The starting design was a 117-residue nanobody modelled against a largely helical surface of the UPF0358 protein MW0995 from Staphylococcus aureus. All structures and outcomes here were computed, not measured in an assay.

Target sequence: MAKQATMKNAALKQLTKDADEILHLIKVQLDNLTLPSCPLYEEVLDTQMFGLQKEVDFAVKLGLVDREDGKQIMLRLEKELSKLHEAFTLV

Starting design: QLQLVESGGGLVQAGGSMRLSCAASGSILIYIVGWHRQAPGKQRELVAAIILGITNYDDSVKGRFTISRDNTKNTVYLQMNSLKVEDTAVYYCARDSFRRPGEPDYWGQGTQVTVSS

A model of the two together, with the target as the first chain:
Amino acid sequence: MAKQATMKNAALKQLTKDADEILHLIKVQLDNLTLPSCPLYEEVLDTQMFGLQKEVDFAVKLGLVDREDGKQIMLRLEKELSKLHEAFTLV
Amino acid sequence: QLQLVESGGGLVQAGGSMRLSCAASGSILIYIVGWHRQAPGKQRELVAAIILGITNYDDSVKGRFTISRDNTKNTVYLQMNSLKVEDTAVYYCARDSFRRPGEPDYWGQGTQVTVSS
């Protein structure tokens, strides 16, 4: 019981950290819309988003992360990505 | 190589409804996806676009058309209601360039929609 709770806490903490790294990537682009972008930014962001979705799905399937917690991790990123796309349309 | 495949077009009477589908063979997760149409002798025009939960519509279709996305099926839809003869066109699904919204970099083959009076 203590080991399972520790593993669940560690899984959620790691997924949150991974999501925060992607969130930072999106926020940096939001703050610098007029600067030349790295040619690989799009590929990196797409790969990171896909990878995180797979990590969340895996953790939920193993019972290490609740389905709702997994949804909230992805929702934070989706909201910020929506802001980035909207900002591109205004530039 | 991303492929976009439209389906669901055909013949429909004015006032009718139709739903178009755009199935993607690759990632559309972070991209703007749009439905465009080209009537005979006209330029291709954007009809509707979606980025996650945010949608935009051309004024000529507002209130009649609805764009939606199902990420589990990797598919984008266009529900068309109250169809008019002037909606007759080939409808294309497109994914925009990430950095240049409004500039598609991948297109589907198109699906014909014909609205008869």
């Amino acid at each position: 019981m203590a080991k399972q709770a520790t593993m669940k806490n560690a899984a959620l903490k790691q997924l949150t950290k991974d999501a925060d790294e992607i969130l930072h990537l999106i926020k940096v682009q939001l703050d610098n819309l007029t600067l030349p972008s790295c040619p690989l930014y799009e590929e990196v962001l797409d790969t990171q988003m896909f990878g995180l979705q797979k990590e969340v799905d895996f953790a939920v399937k193993l019972g290490l992360v609740d389905r709702e917690d997994g949804k909230q991790i992805m929702l934070r990123l989706e909201k910020e990505l929506s802001k980035l796309h909207e900002a591109f349309t205004l530039v | 190589q991303l492929q976009l495949v439209e389906s669901g077009g055909g013949l429909v009477q004015a006032g009718g409804s139709m739903r178009l589908s755009c199935a993607a063979s690759g990632s559309i997760l972070i991209y703007i996806v749009g439905w465009h149409r080209q009537a005979p002798g006209k330029q291709r025009e954007l009809v509707a676009a979606i980025i996650l939960g945010i949608t935009n519509y051309d004024d000529s279709v507002k209130g009649r058309f609805t764009i939606s996305r199902d990420n589990t099926k990797n598919t984008v839809y266009l529900q068309m209601n109250s169809l008019k003869v002037e909606d007759t066109a080939v409808y294309y699904c497109a994914r925009d360039s990430f950095r240049r919204p409004g500039e598609p970099d991948y297109w589907g083959q198109g699906t014909q929609v014909t609205v008869s009076s």

Residues are numbered sequentially along each chain, not by an antibody scheme. In the binder's CDR1, Leu29 and Ile30 lay against a hydrophobic patch around target Met49, while Ser27 and Tyr31 hydrogen-bonded to target Asp46 and Glu42, respectively. CDR2 rested along the target from Glu78 to His85. In CDR3, Phe98 sat among target Tyr41, Glu42, Leu45, His85 and Phe88, with binder Arg99 and Pro101 alongside. Each mutant was built on the best binder so far, called the parent.

## Mutant 1

The mutations p.Tyr31Ser, p.Leu52Trp and p.Ile54Asn were combined. Tyr31 had bonded to target Glu42, Leu52 had touched target Glu78, Leu81 and Ser82, and Ile54 had grazed the surface. As for predicted binding, the mutant ended up about level with the parent, which was kept. Ser31 made no steady contact, but in a shifted pose Trp52 and Asn54 hydrogen-bonded to the target backbone, possibly offsetting that loss.

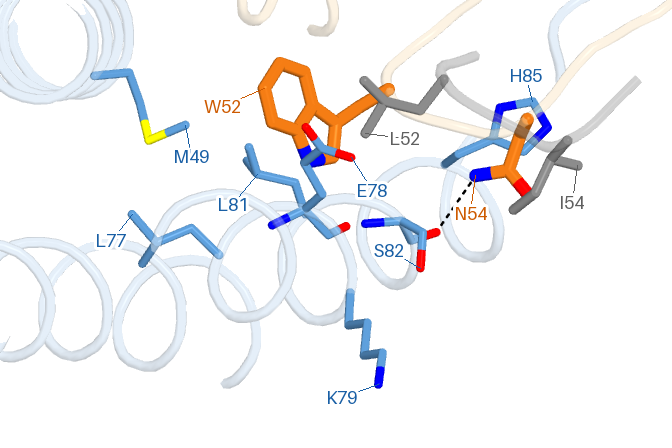
Mutations p.Leu52Trp and p.Ile54Asn near target Met49, Glu78, Ser82 and His85, with old side chains gray, new ones orange and target residues blue. Throughout, dashed lines are the polar contacts of just the one model drawn; only those that persist from model to model count as bonds in the text.

## Mutant 2

The mutation p.Phe98His changed the ring lying against target Tyr41, Leu45 and Phe88. With it, recognition of the target was predicted to deteriorate. The binder could not be placed reliably. The smaller, more polar histidine probably suited these hydrophobic neighbours poorly.

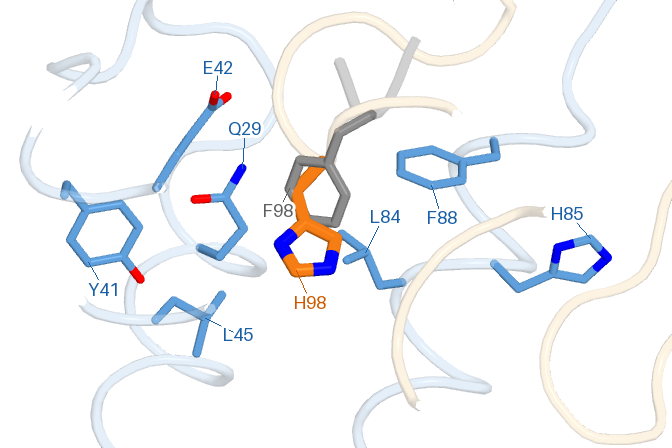
Mutation p.Phe98His among target Tyr41, Leu45, His85 and Phe88.

## Mutant 3

Here p.Ile51Gln accompanied p.Phe98Tyr, replacing residues that had both touched target His85. Binding of this variant was expected to be weaker than the parent's. No dependable arrangement of the complex emerged. Both mutations added polar groups that may have been costly to bury, but their effects were not separated.

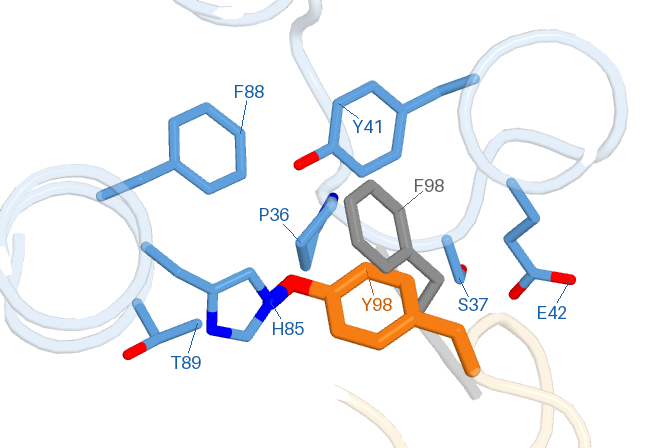
Mutation p.Phe98Tyr near target Tyr41, Glu42, His85 and Phe88.

## Mutant 4

The mutation p.Ile30Arg replaced a side chain nestled against target Leu45, Asp46, Met49 and Leu81. Predicted affinity was classed as compromised. The binder's position became uncertain. Despite the nearby aspartate, this mostly nonpolar patch seemed unable to accommodate a long, charged residue.

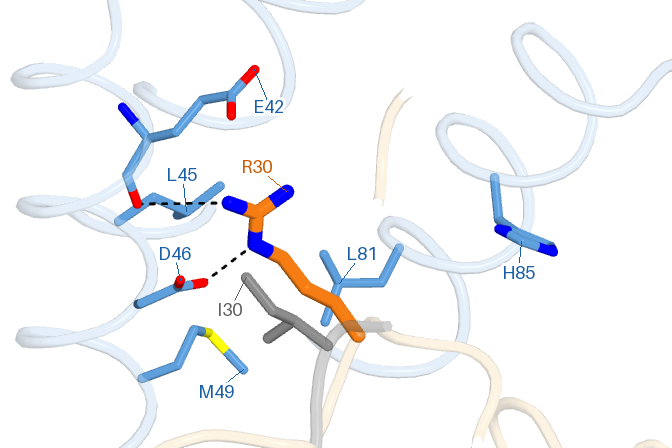
Mutation p.Ile30Arg beside target Leu45, Asp46, Met49 and Leu81.

## Mutant 5

This mutant carried p.Ile30Asn, p.Tyr31Gln and p.Phe98Arg. Ile30 and Phe98 had both met target Leu45, and Tyr31 had bonded to target Glu42. The binder ended up with poorer predicted binding and no well-defined placement. Loss of hydrophobic surface was a plausible cause, although no single mutation could be blamed.

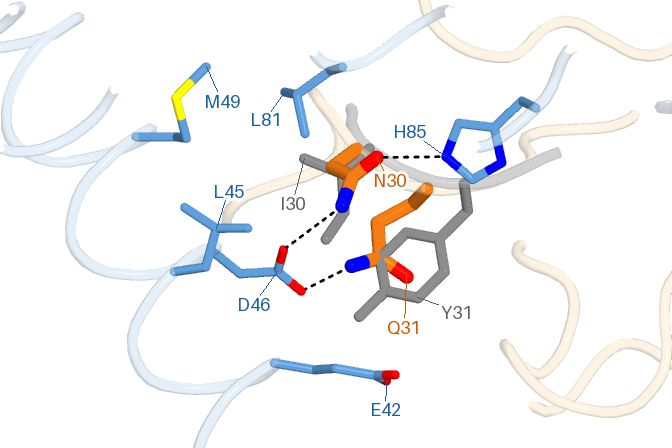
Mutations p.Ile30Asn and p.Tyr31Gln near target Glu42, Leu45, Asp46 and Met49.

## Mutant 6

The mutation p.Tyr31Glu replaced the tyrosine that leaned on and hydrogen-bonded to target Glu42. Once it was made, modelled recognition deteriorated, and the new contacts could not be trusted. Because serine had been tolerated here in mutant 1, albeit with other mutations, repulsion from target Glu42 seemed a likelier cause than loss of the ring alone.

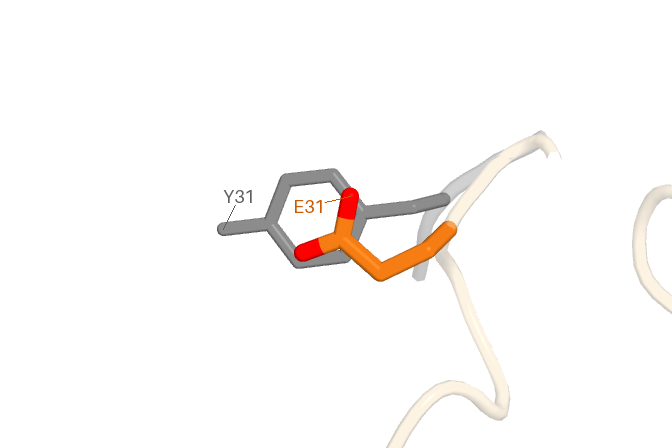
Mutation p.Tyr31Glu, with the old binder laid onto the new pose and no target residue close enough to draw.

## Mutant 7

With p.Phe98Asn, a small amide replaced the ring adjoining target Tyr41, Leu45 and Phe88. The variant was expected to bind more weakly than the parent. Its docking was unresolved, as with histidine, suggesting that this site favored a nonpolar occupant.

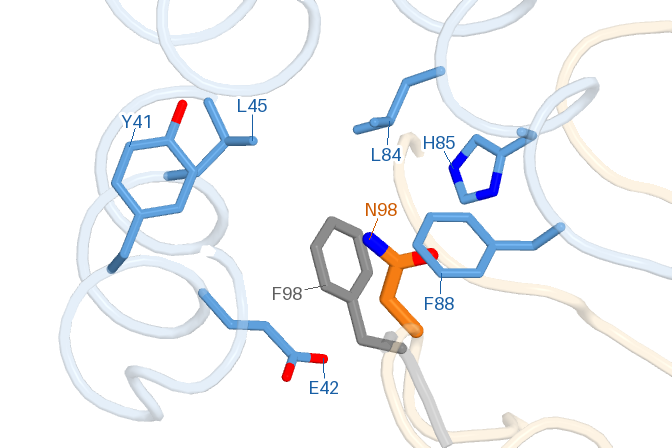
Mutation p.Phe98Asn among target Tyr41, Leu45, Leu84 and Phe88.

## Mutant 8

The mutations p.Ser27Lys and p.Arg99Trp were paired. Ser27 had bonded to target Asp46, and Arg99 had touched target Ser37 and Phe88. Computed affinity was essentially unaltered, and the parent stayed. Lys27 formed salt bridges with target Glu43 and Asp46, while Trp99 spread onto target Gln29, Cys38 and Tyr41 and bonded to Glu42. The richer contacts did not explain the unchanged outcome.

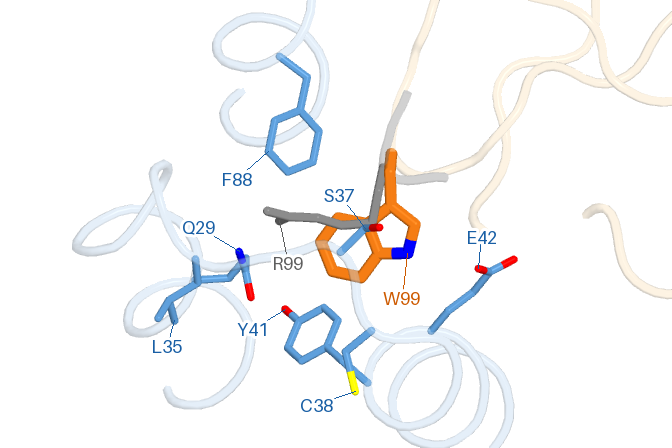
Mutation p.Arg99Trp near target Gln29, Ser37, Cys38, Tyr41 and Phe88.

## Mutant 9

This mutant combined p.Ile32Thr, p.Ile54Lys and p.Arg95His. Ile32 had touched target His85, Ile54 had skimmed target Ser82 and Glu86, and Arg95 had lacked a persistent target partner. In the prediction, the binder ended up binding worse. It adopted no convincing pose, so contacts offered no explanation; altered support for the loops was one possibility.

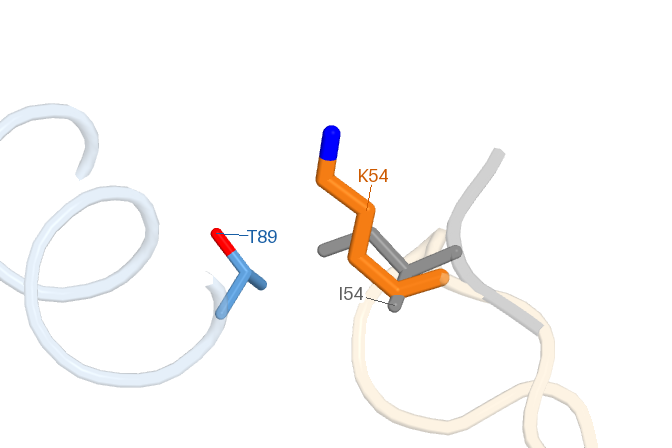
Mutation p.Ile54Lys near target Thr89, with the old binder laid onto the new pose.

## Mutant 10

Here p.Ile54Ser, at the fringe near target Ser82, joined p.Phe98Leu, at the site lined by target Tyr41, Leu45 and Phe88. Recognition was predicted to continue largely unaltered, and neither mutation was kept. Leu98 retained only target Glu42 and His85, whereas Ser54 gained hydrogen bonds to target Glu78 and the CDR1 backbone bonded to target Asp46. These gains may have masked a cost of the smaller leucine.

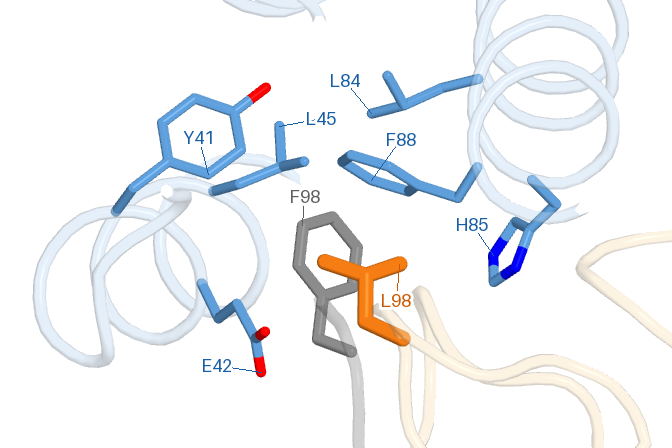
Mutation p.Phe98Leu among target Tyr41, Glu42, Leu45 and His85.

## Mutant 11

The mutations p.Leu29Phe and p.Ile54Lys came together. Leu29 had rested on target Met49, while Ile54 had only brushed target Ser82 and Glu86. Binding was expected to be far stronger than the parent's, and this mutant became the new parent.

Phe29 extended across target Met49, Phe50 and Gln53, the backbone of binder residues 29 and 30 bonded to target Asp46, and Lys54 bonded to target Ser82. The larger ring plausibly covered more hydrophobic surface and seated CDR1 better, although neither mutation was tested alone.

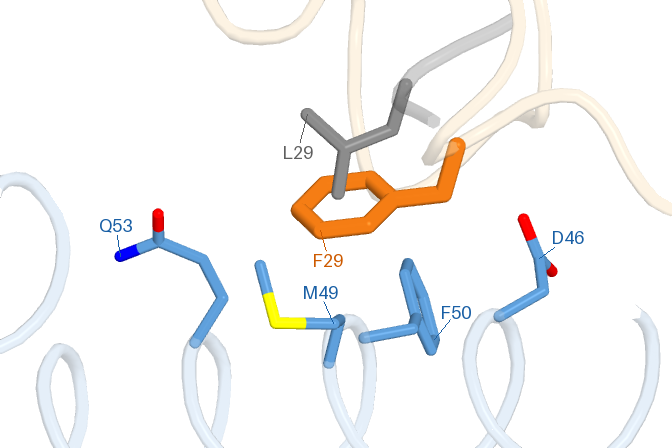
Mutation p.Leu29Phe beside target Asp46, Met49, Phe50 and Gln53.

## Mutant 12

The new parent received p.Ser27Lys, p.Lys54Thr and p.Arg99Met, at positions that had contacted target Asp46, Ser82 and Phe88, respectively. The binder ended up with slightly better predicted binding, and all three were carried forward. Lys27 lay along target Glu43 and Asp46 and bonded to Thr47, Thr54 bonded to target Glu78 through both backbone and side chain, and Met99 touched target Ser37 and Phe88. A positive charge and a short hydroxyl donor may each have suited their acidic neighbours.

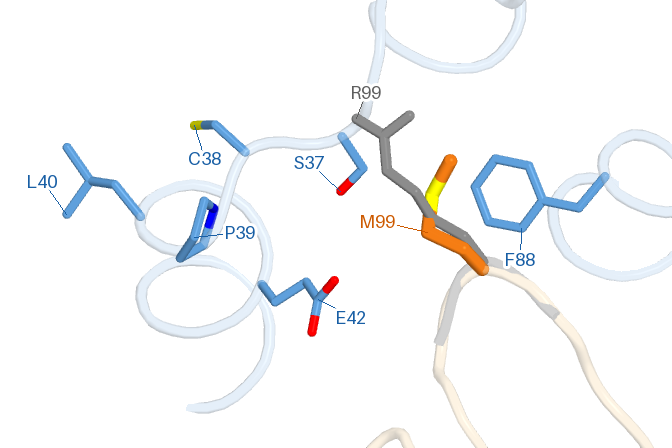
Mutation p.Arg99Met near target Ser37, Cys38, Glu42 and Phe88.

## Mutant 13

The reversion p.Met99Arg replaced the methionine touching target Ser37 and Phe88. With this change, recognition was predicted to improve slightly, and the mutant became the parent. Arg99 hydrogen-bonded to target Ser37, which methionine had not done, probably accounting for the gain. The previous improvement therefore likely came from Lys27, Thr54 or both.

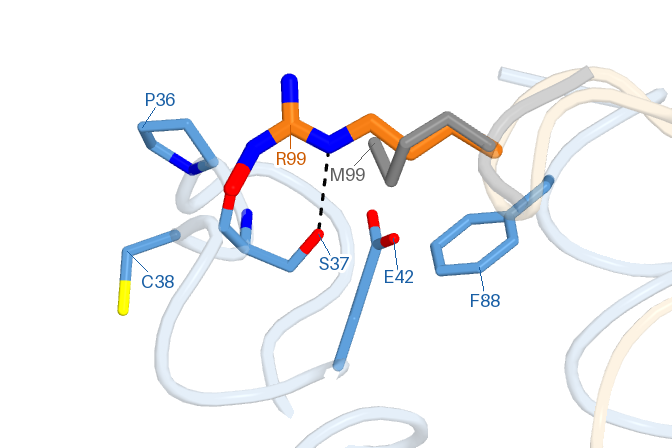
Mutation p.Met99Arg near target Pro36, Ser37, Cys38 and Phe88.

## Mutant 14

This mutant paired p.Leu52Trp with p.Pro101Leu. Leu52 had met target Met49 and Glu78, and Pro101 had met target His85 and Thr89. Expected binding was weaker than the parent's. Trp52 additionally reached target Leu81, but Leu101 lost target Thr89, and Thr54 no longer bonded to target Glu78. The bulky indole may have displaced CDR2, or removing proline may have loosened CDR3.

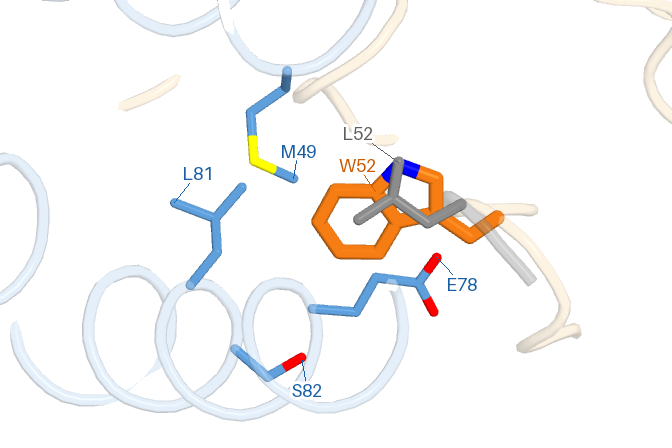
Mutation p.Leu52Trp beside target Met49, Glu78, Leu81 and Ser82.

## Mutant 15

Here p.Phe29Leu was combined with p.Ile51Pro. Phe29 had spanned target Met49, Phe50 and Gln53, whereas Ile51 had made only glancing contact. Predicted affinity was compromised. Leu29 fell short of target Gln53, and binder Leu52 came away from target Met49 and Glu78. Both reduced coverage by CDR1 and distortion of CDR2 by proline could have contributed.

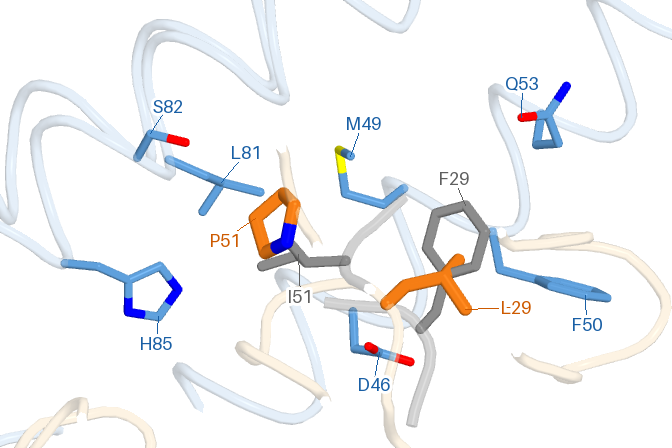
Mutations p.Phe29Leu and p.Ile51Pro near target Met49, Phe50, Gln53 and Ser82.

## Mutant 16

The mutations p.Lys27Ser and p.Pro101Thr replaced the lysine bonded to target Thr47 and the proline resting on target His85 and Thr89. As modelled, the binder ended up binding worse. Ser27 engaged only target Asp46, and Thr101 only target His85. Binder Phe98 also lost target Leu45, as in mutant 14, hinting that Pro101 helped position CDR3.

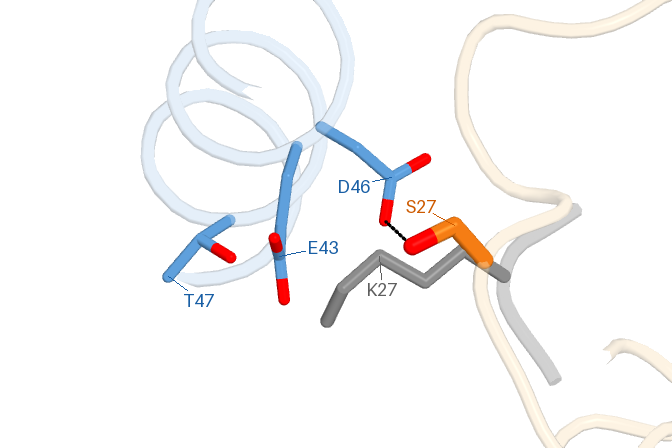
Mutation p.Lys27Ser beside target Glu43, Asp46 and Thr47.

## Mutant 17

The mutation p.Phe98Leu was now made alone, where the ring contacted target Tyr41, Glu42, Leu45, Leu81, Leu84, His85 and Phe88. Recognition was predicted to deteriorate sharply. Leu98 reached neither target Tyr41 nor the target leucines, and Thr54 lost its bonds to target Glu78. Hydrophobicity without the ring's size appeared insufficient. The tolerance seen in mutant 10 may have reflected compensation by Ser54, or a parent in which Phe98 was less extensively engaged.

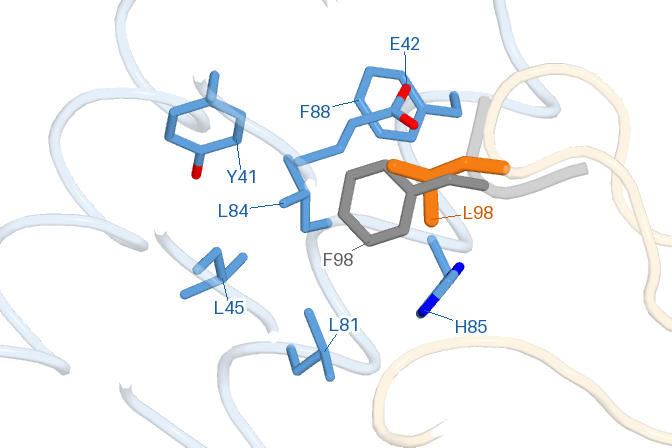
Mutation p.Phe98Leu among target Tyr41, Leu45, Leu81, Leu84 and Phe88.

## Mutant 18

This mutant carried p.Ile30Lys and p.Ile51Asn. Ile30 had sat against target Leu45, Asp46, Met49 and Leu81, while Ile51 had hardly reached the target. Computed affinity was severely compromised, and no reliable binding geometry remained. The resemblance to p.Ile30Arg pointed to charge in the hydrophobic patch, though Asn51 may have added to the loss.

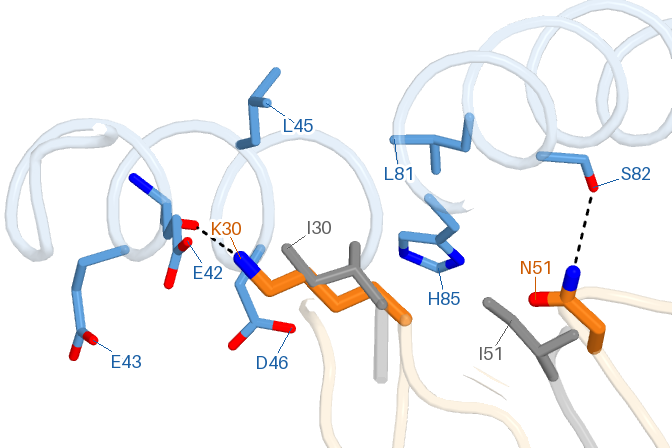
Mutations p.Ile30Lys and p.Ile51Asn near target Leu45, Asp46, Leu81 and His85.

## Mutant 19

The mutations p.Phe29Leu and p.Thr54Lys replaced the ring over target Met49, Phe50 and Gln53 and the hydroxyl bonded to target Glu78. Binding was expected to be far weaker than the parent's. Leu29 again missed target Gln53, and Lys54 kept the backbone bond to target Glu78 but not the side-chain bond. Binder Lys27 and Tyr31 also lost their hydrogen bonds. Because Lys54 had been compatible with the large gain in mutant 11, removal of Phe29 was the likelier main cause.

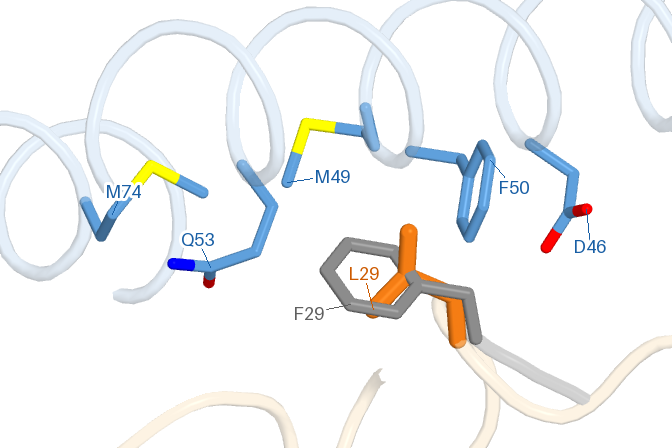
Mutation p.Phe29Leu beside target Asp46, Met49, Phe50 and Gln53.

## Resulting design and target preferences

The best design overall was mutant 13, which differed from the start by p.Ser27Lys, p.Leu29Phe and p.Ile54Thr. Its predicted binding was far better than the starting design's, and its interface was modelled with moderate confidence.

Final design: QLQLVESGGGLVQAGGSMRLSCAASGKIFIYIVGWHRQAPGKQRELVAAIILGTTNYDDSVKGRFTISRDNTKNTVYLQMNSLKVEDTAVYYCARDSFRRPGEPDYWGQGTQVTVSS

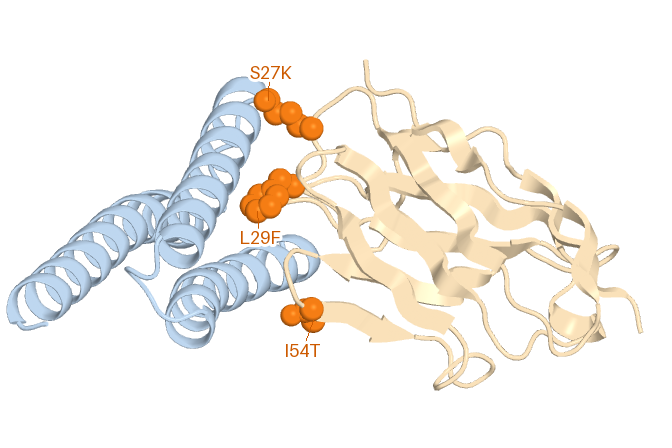
The final complex, with the target pale blue, the binder pale orange and side chains that differ from the start as orange spheres.

The predictions favored a hydrophobic core built from binder positions 29, 30 and 98. Phenylalanine at 29 covered target Met49, Phe50 and Gln53, isoleucine at 30 fitted against target Leu45, Met49 and Leu81, and phenylalanine at 98 filled the site between target Tyr41 and Phe88.

Around that core, they favored polar partners: lysine at 27 beside target Glu43, Asp46 and Thr47, a small hydroxyl side chain at 54 for target Glu78, and arginine at 99 for target Ser37. These gains were slight, and only the arginine's was isolated. Retaining Tyr31, Leu52 and Pro101 also appeared prudent, though much of that evidence came from combined mutations.

The predictions argued against positive charge at binder position 30, an acid at 31, and smaller or more polar residues at 98. Tryptophan at 52 or 99 added contacts but brought no predicted benefit in the combinations tried.